Researcher: The target is O-succinylbenzoate synthase from Prochlorococcus.

Target sequence: MIPENVEVFNLSEQINSFHPCIQSAINSALAEINGKIIFKENYAFDEIDKTAILLNSERVISELNEIKKRLSNIRQSVTVKWKVALRDNHEEEANLEEILSQIGNNIKLRIDANGSWGRKIANRWADILKDNKNIDWLEQPLCVDDIEGMKELNKKIPIALDESLLKFPALIDEWKGWQIRRPSQENNPVKLLRELENKKALISISTSFETGIGKRWLYHLSSLQLQGPTPKVPGLAINNFPNSFLFLNDANKIWDQL

Starting minibinder: SAEELIAKLLEIFQEIFNSDDFEEKFEHVVDQLPEVLESFSDVDPKVVARIFLYLFNGAYAEAEANGDEDAEEIIEEFWKRLRKIFR

Co-folded model of the target and the binder:
Amino acid sequence: MIPENVEVFNLSEQINSFHPCIQSAINSALAEINGKIIFKENYAFDEIDKTAILLNSERVISELNEIKKRLSNIRQSVTVKWKVALRDNHEEEANLEEILSQIGNNIKLRIDANGSWGRKIANRWADILKDNKNIDWLEQPLCVDDIEGMKELNKKIPIALDESLLKFPALIDEWKGWQIRRPSQENNPVKLLRELENKKALISISTSFETGIGKRWLYHLSSLQLQGPTPKVPGLAINNFPNSFLFLNDANKIWDQL
Amino acid sequence: SAEELIAKLLEIFQEIFNSDDFEEKFEHVVDQLPEVLESFSDVDPKVVARIFLYLFNGAYAEAEANGDEDAEEIIEEFWKRLRKIFR
Repeated sequence: MIPENVEVFNLSEQINSFHPCIQSAINSALAEINGKIIFKENYAFDEIDKTAILLNSERVISELNEIKKRLSNIRQSVTVKWKVALRDNHEEEANLEEILSQIGNNIKLRIDANGSWGRKIANRWADILKDNKNIDWLEQPLCVDDIEGMKELNKKIPIALDESLLKFPALIDEWKGWQIRRPSQENNPVKLLRELENKKALISISTSFETGIGKRWLYHLSSLQLQGPTPKVPGLAINNFPNSFLFLNDANKIWDQL
Repeated sequence: SAEELIAKLLEIFQEIFNSDDFEEKFEHVVDQLPEVLESFSDVDPKVVARIFLYLFNGAYAEAEANGDEDAEEIIEEFWKRLRKIFR
């Protein structure tokens, strides 16, 4: 290392050349090494009411009934997420009417179309949902490019952007509705950390199925979000993580194998 | 320093990223690591381990975003070989 600043300059140039997920990894490592984030020993996100439950789209009514039975002895609310635009829309609208007739005050519903609807279908769903207090949001109802349609829908019910934020990162600063944020897919997770520390509203934290070291970021940011002005349980999909060694929740066990 | 180690590792990983033959480049990276790590022997081994684990997390997240079904097996194999270098 002949000049000190040469190495710092080269790392910055290298970072920008990588995929956003790799930039996230590098910036996460630097943040931890430099003390910008200090992780707790334990985060409590294993319980049914601490994370959103992903419903099986082929069994949505029966799974909802099973959840209601589990809640009959519990006063806590739970959040469920339903992926739509996977079947005929007429069938899904009929299921929606049944779901809305069954969810009580202690079930919150998130509906995710993964950008698959046109404006006509999205507006029909928004009209059905707009007076229901148990709806958290309609997630990414339109394609990533149709931000104007998203703005119009957001006047009726809360709209959460997900895929559009990855395609157009400037929307993080421009979109005033809900944002689905995925720490391991954002090029600099320190920005998200500071937003949450500064009490920015309308952020929801979701997994990218992180290894154990990345899960610490996921849990830390989710804990901050829950202490913020618009608390909502994170989308962690805990049962869908790989079972292998790198995905243990306790990162100390992972690196102690070195 | 840890920043200098990260910069060196990124040069090596960039070779993998730009390769159509991941298996051959993977072996090339593994062969380089002992000499690289010896050059940074003053970095705390716990810090070194964290750097690698973060890089694996990023590589896995990218592969997941691209729908790569083999991503878990690839990073597990790399971790297994890395453990042998440290031992």

Modeller: Every structure and binding outcome here is a computational estimate, and none has been measured.

Researcher: The first mutant changes the binder's E to F at position 3 and V to A at 47. E3 touches the target's L11 and L30, and V47 its I33. Could this weaken the interaction?

Modeller: Yes, it likely does. F3 meets target V8 and L30, but A47 seems too short to reach I33. Either mutation could be responsible. The starting design remains the current lead, and mutations carry forward only when they improve on the lead.

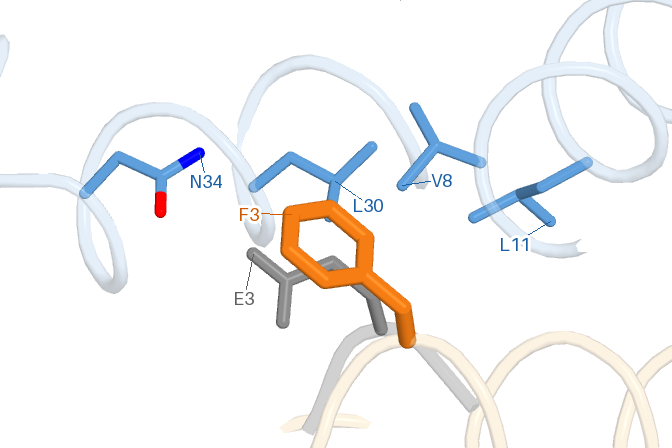
E to F at binder position 3, with the old side chain gray, the new orange, and target V8, L11 and L30 blue. Each close-up shows one of several predicted models, with close polar atoms joined by dashes; a bond that most other predictions lack is treated as absent in the text.

Researcher: Take Y to N at position 54, in helix 3. Y54 lies against target S28, A29, E32, I213 and W217, hydrogen bonding to E32, R216 and W217. Does this make a weaker binder?

Modeller: Yes, far weaker by prediction. N54 retains only A29 and the E32 bond, probably lacking the bulk and reach to fill this site.

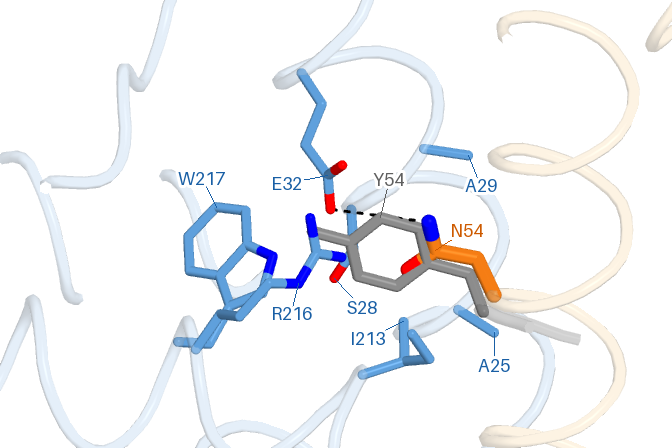
Y to N at position 54, with target E32, I213, R216 and W217.

Researcher: Pair E to F at position 3 with E to Q at 11, which grazes target Q14. Which way does affinity shift?

Modeller: Downward, most likely. F3 trades target L30 for E7 and V8, while Q11 stays peripheral. Suspicion falls on phenylalanine, common to both losses, though it is never tested alone.

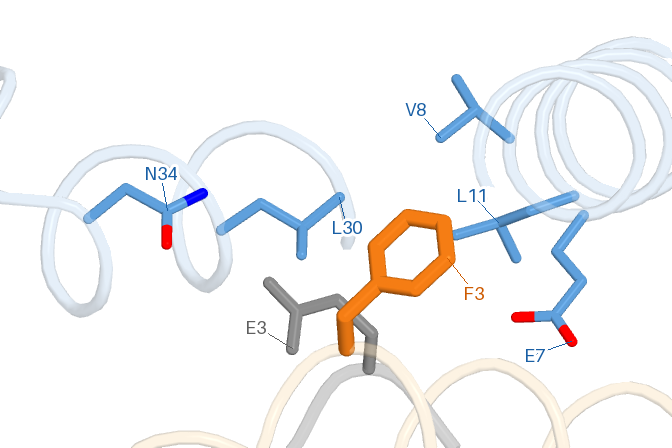
E to F at position 3, with target E7, V8, L11 and L30.

Researcher: With Y to V at the closely packed position 54 and A to R at 65, which brushes target Q185, would the binder lose grip?

Modeller: Yes, its predicted grip loosens greatly, and no reliable binding arrangement emerges. Losing tyrosine could suffice, leaving the arginine's effect unknown.

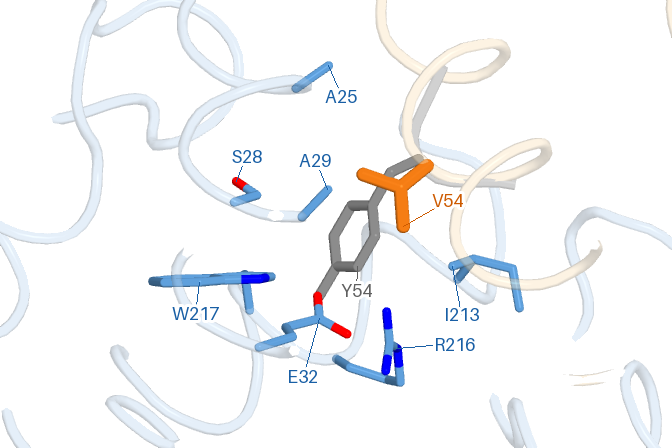
Y to V at position 54, with target A29, E32 and W217.

Researcher: I6 rests on target L30, and I51 on I33. Do I to L at position 6 and I to T at 51 favour binding or disfavour it?

Modeller: They disfavour it, in the model. L6 keeps L30, but T51 scarcely reaches I33. The smaller, polar threonine may cover that hydrophobic spot poorly.

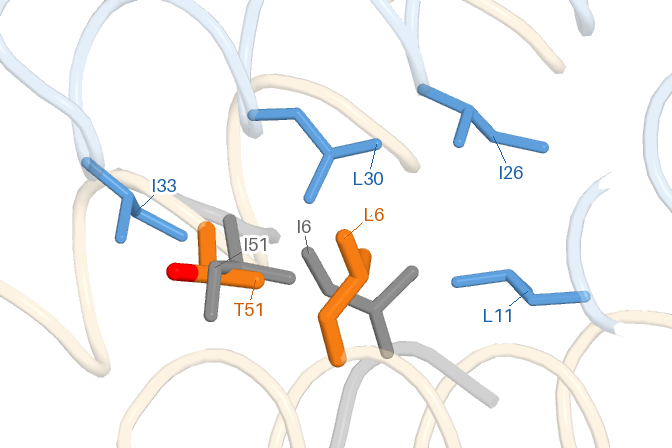
I to L at position 6 and I to T at 51, with target L30 and I33.

Researcher: F86, in the binder's tail, only skims target L258. Could F to M at position 86 weaken the interaction?

Modeller: Unlikely; it should stay similar. M86 settles against L258, but this edge contact apparently adds little, so the lead stands.

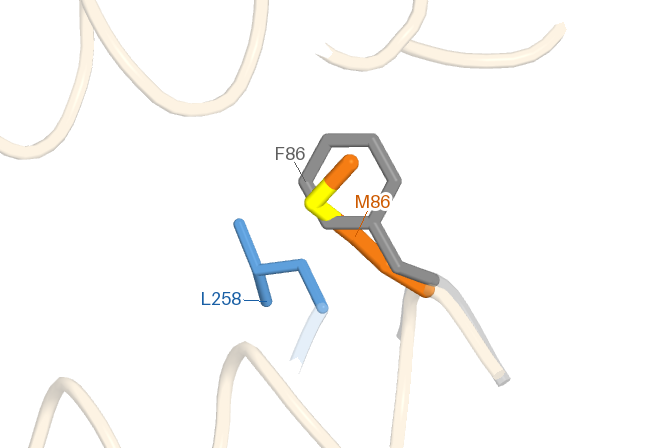
F to M at position 86, with target L258.

Researcher: R50 forms a salt bridge with target E32 and touches W255, while G58 lightly contacts C21, I22 and A25. Do R to V at position 50 and G to V at 58 make a weaker binder?

Modeller: Yes, a much weaker one is predicted. V50 meets target A29 and I33 but cannot form the salt bridge. V58 presses on C21 and A25, possibly crowding neighbouring binder residues off the surface. Either could be costly.

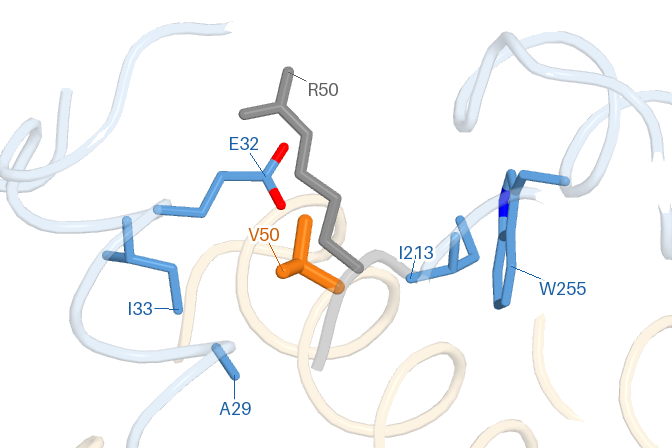
R to V at position 50, with target A29, E32, I33 and W255.

Researcher: I75, in helix 4, contacts target L246. Where does I to N at position 75 send affinity?

Modeller: It likely drops. N75 makes no lasting target contact, suggesting that this spot beside the target's loop prefers a hydrophobic side chain.

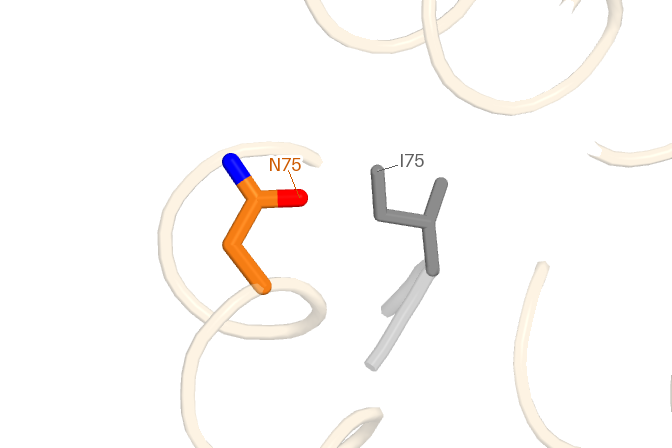
I to N at position 75, with the old binder overlaid on the new pose and no target residue near enough to draw.

Researcher: Combine I to L at position 6, beside target L30, with R to H at 87, which hydrogen bonds to target Q257's backbone. Would that loosen the grip?

Modeller: No, the computed grip stays about the same. Both contacts survive, so both replacements look tolerable, but neither is kept.

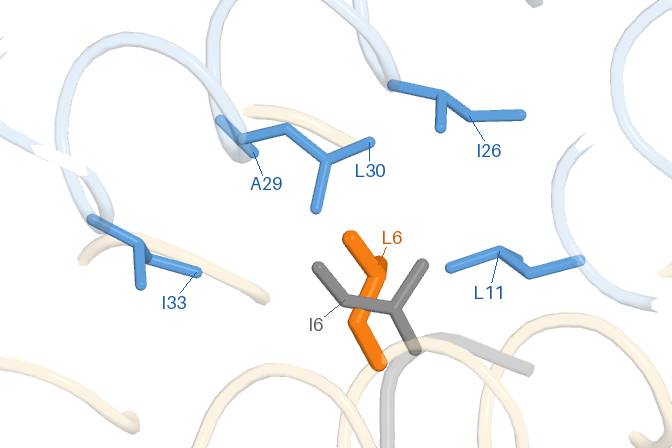
I to L at position 6, with target I26 and L30.

Researcher: Now I to L at position 6 comes with F to E at 86, the residues near target L30 and L258 respectively. Is binding favoured or disfavoured?

Modeller: Disfavoured, the prediction says. L6 holds L30, while E86 has no stable partner. Since leucine seemed tolerable, the likelier cause is a charge replacing a hydrophobic group at 86.

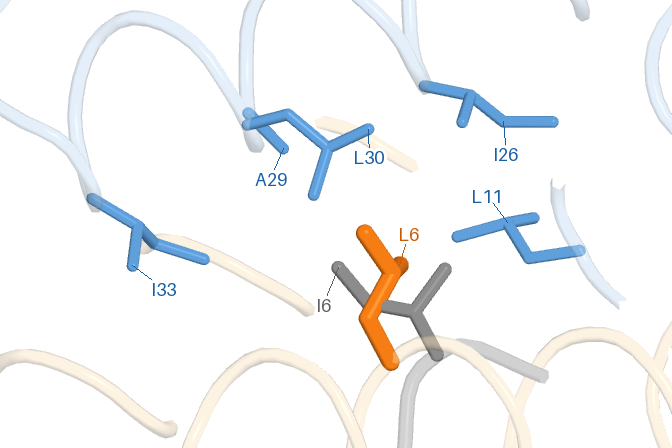
I to L at position 6, with target L11, I26 and L30.

Researcher: A49 touches target L258, and W79 touches F245, L246, I254 and L258. Could A to R at position 49 with W to F at 79 weaken the interaction?

Modeller: Unlikely; it should strengthen it. R49 lies against target W255 and forms a salt bridge with D256. F79 contacts L246, I254 and W255, and the binder's F52 also reaches W255. Better packing around that tryptophan may explain the gain, though the mutations share the credit. Both enter the current lead.

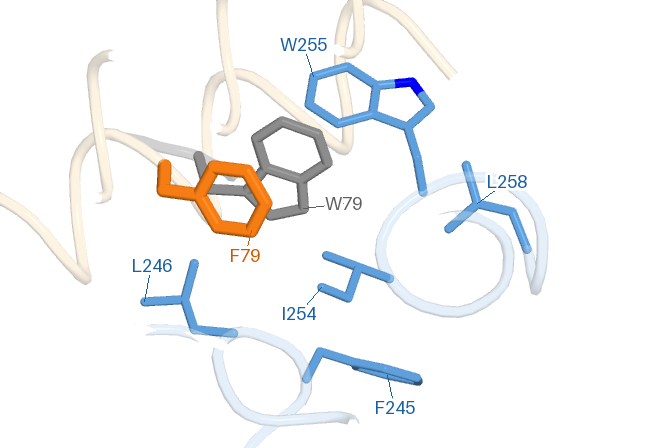
W to F at position 79, with target F245, L246, I254, W255 and L258.

Researcher: In this lead, A2 touches target I33, and I6 touches I26 and L30. Do A to Y at position 2 and I to Q at 6 make a weaker binder?

Modeller: Yes, far weaker in the model, and the binder shifts. Y2 moves to target E7 and V8, while Q6 only brushes V8, N10 and L11. Added bulk or lost hydrophobicity could be displacing helix 1.

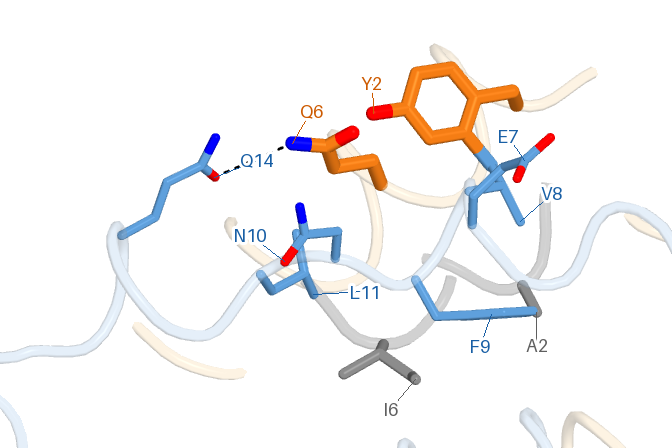
A to Y at position 2 and I to Q at 6, with the old binder overlaid on the new pose, near target E7, V8 and L11.

Researcher: L10 sits against target F18 and I26. Predict how L to T at position 10 shifts affinity.

Modeller: It likely falls steeply. T10 touches the same residues, so the contacts alone don't explain it. Threonine may bury less hydrophobic surface, and it generally suits helices less well.

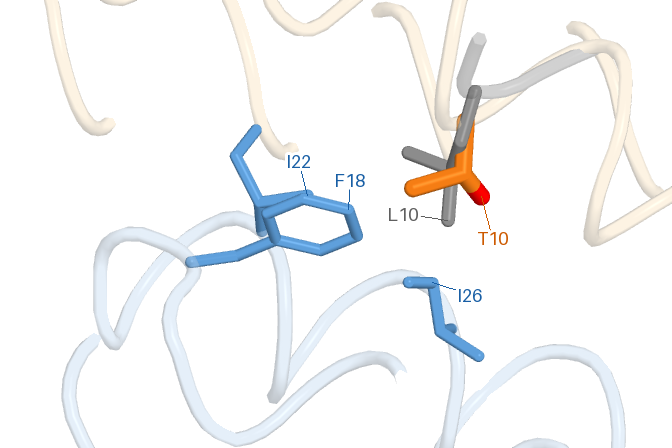
L to T at position 10, with target F18, I22 and I26.

Researcher: Combine L to T at position 10 with N to D at 57. N57 hydrogen bonds to target T211 and touches I213. Would this mutant lose grip?

Modeller: Yes, a great deal, by prediction. D57 preserves those contacts, while T10 keeps target F18 but loses I26. Threonine alone is already very costly, so aspartate's effect is unclear.

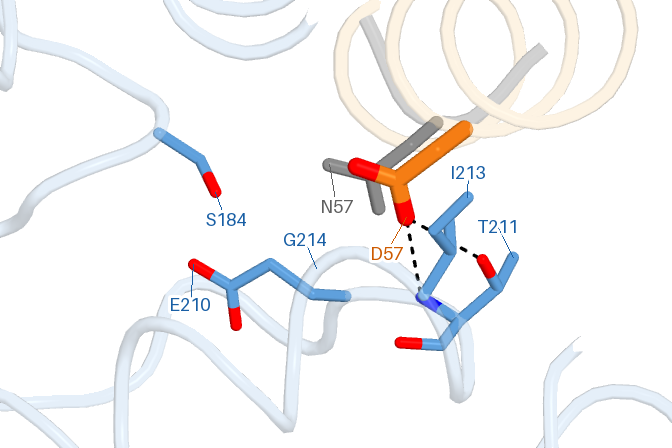
N to D at position 57, with target E210, T211 and I213.

Researcher: Y54's hydroxyl bonds with target E32, R216 and W217. Does Y to F at position 54 favour binding or disfavour it?

Modeller: It is predicted to disfavour it, though less severely than asparagine. F54 keeps the packing and adds target A25, but loses the hydrogen bonds. Both ring and hydroxyl appear to contribute.

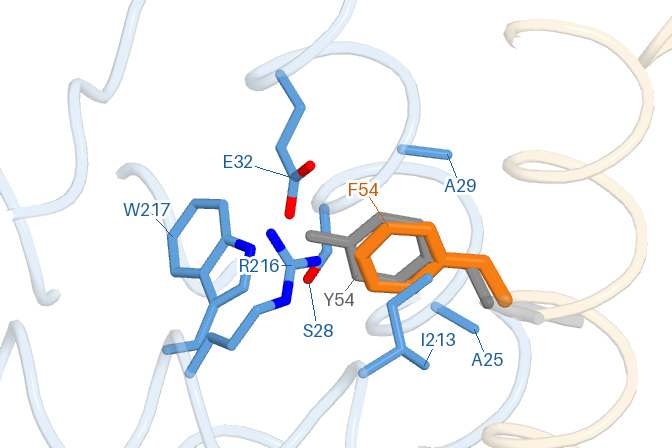
Y to F at position 54, with target A25, E32, R216 and W217.

Researcher: Could N to H at position 57, the residue bonded to target T211 and touching I213, weaken the interaction?

Modeller: Unlikely; binding should strengthen. H57 gives up the T211 bonds and nestles against target A25, E210, I213 and G214. Its ring probably fills the space better, outweighing the lost bonds. It joins the current lead.

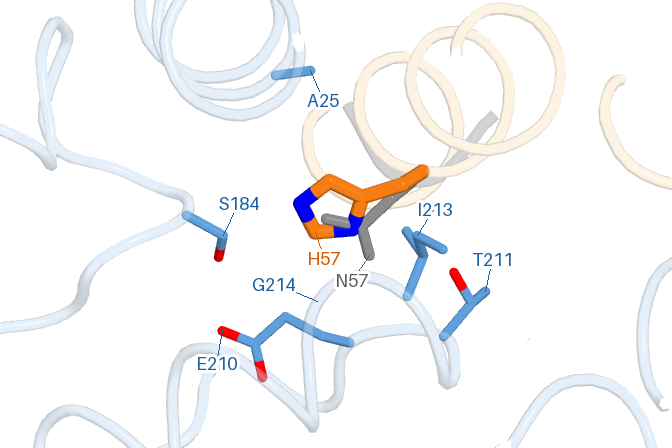
N to H at position 57, with target A25, E210, T211, I213 and G214.

Researcher: E3 contacts target L11 and L30, and L10 contacts F18 and I26. Do E to D at position 3 and L to T at 10 make a weaker binder?

Modeller: Yes, much weaker as modelled. The shorter D3 hardly reaches its partners, while T10 keeps its own. Threonine could again account for the loss.

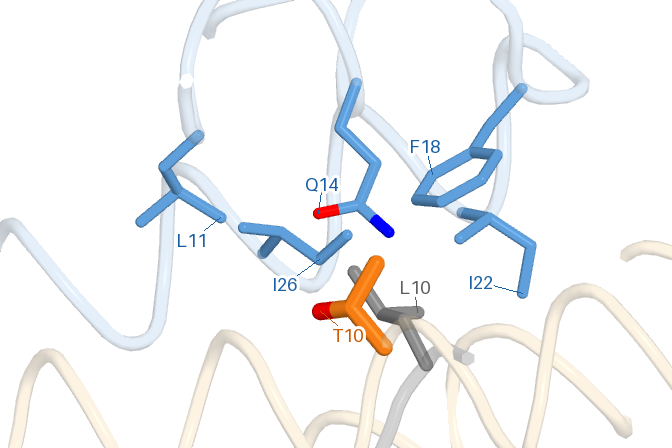
L to T at position 10, with target F18, I22 and I26.

Researcher: Which design is best overall?

Modeller: The one carrying A to R at position 49, N to H at 57 and W to F at 79. It has a confidently modelled interface and is predicted to bind better than the start.

Final sequence: SAEELIAKLLEIFQEIFNSDDFEEKFEHVVDQLPEVLESFSDVDPKVVRRIFLYLFHGAYAEAEANGDEDAEEIIEEFFKRLRKIFR

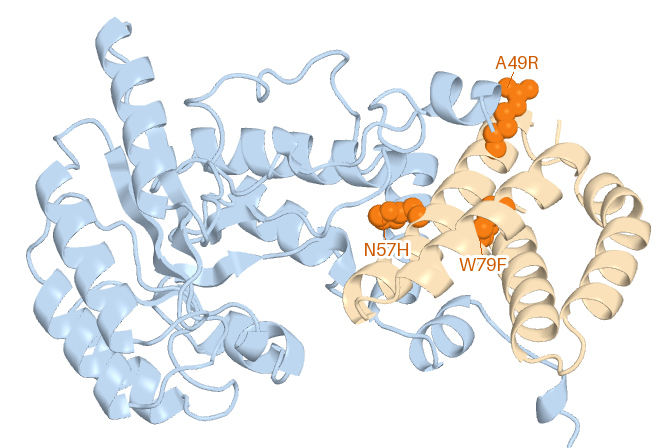
The final complex, with the target pale blue, the binder pale orange and the changed side chains as orange spheres.

Researcher: What does this target want from a binder?

Modeller: The predictions favour tyrosine at binder position 54, with its ring packed and its hydroxyl bonded, and histidine at 57. They favour leucine at 10 against target F18 and I26, and isoleucine at 75. Paired mutations suggest keeping binder positions 6, 47, 51 and 86 hydrophobic, and keeping R50 opposite target E32.

The binder's R49 and F79 are favoured together, although the final model retains only R49's packing on target W255, without the D256 salt bridge or steady F79 contacts.

The predictions argue against shrinking Y54, removing its hydroxyl, or putting small polar residues at hydrophobic contacts. More tentatively, they discourage phenylalanine at binder position 3, glutamate at 86, and added bulk at 2 or 58.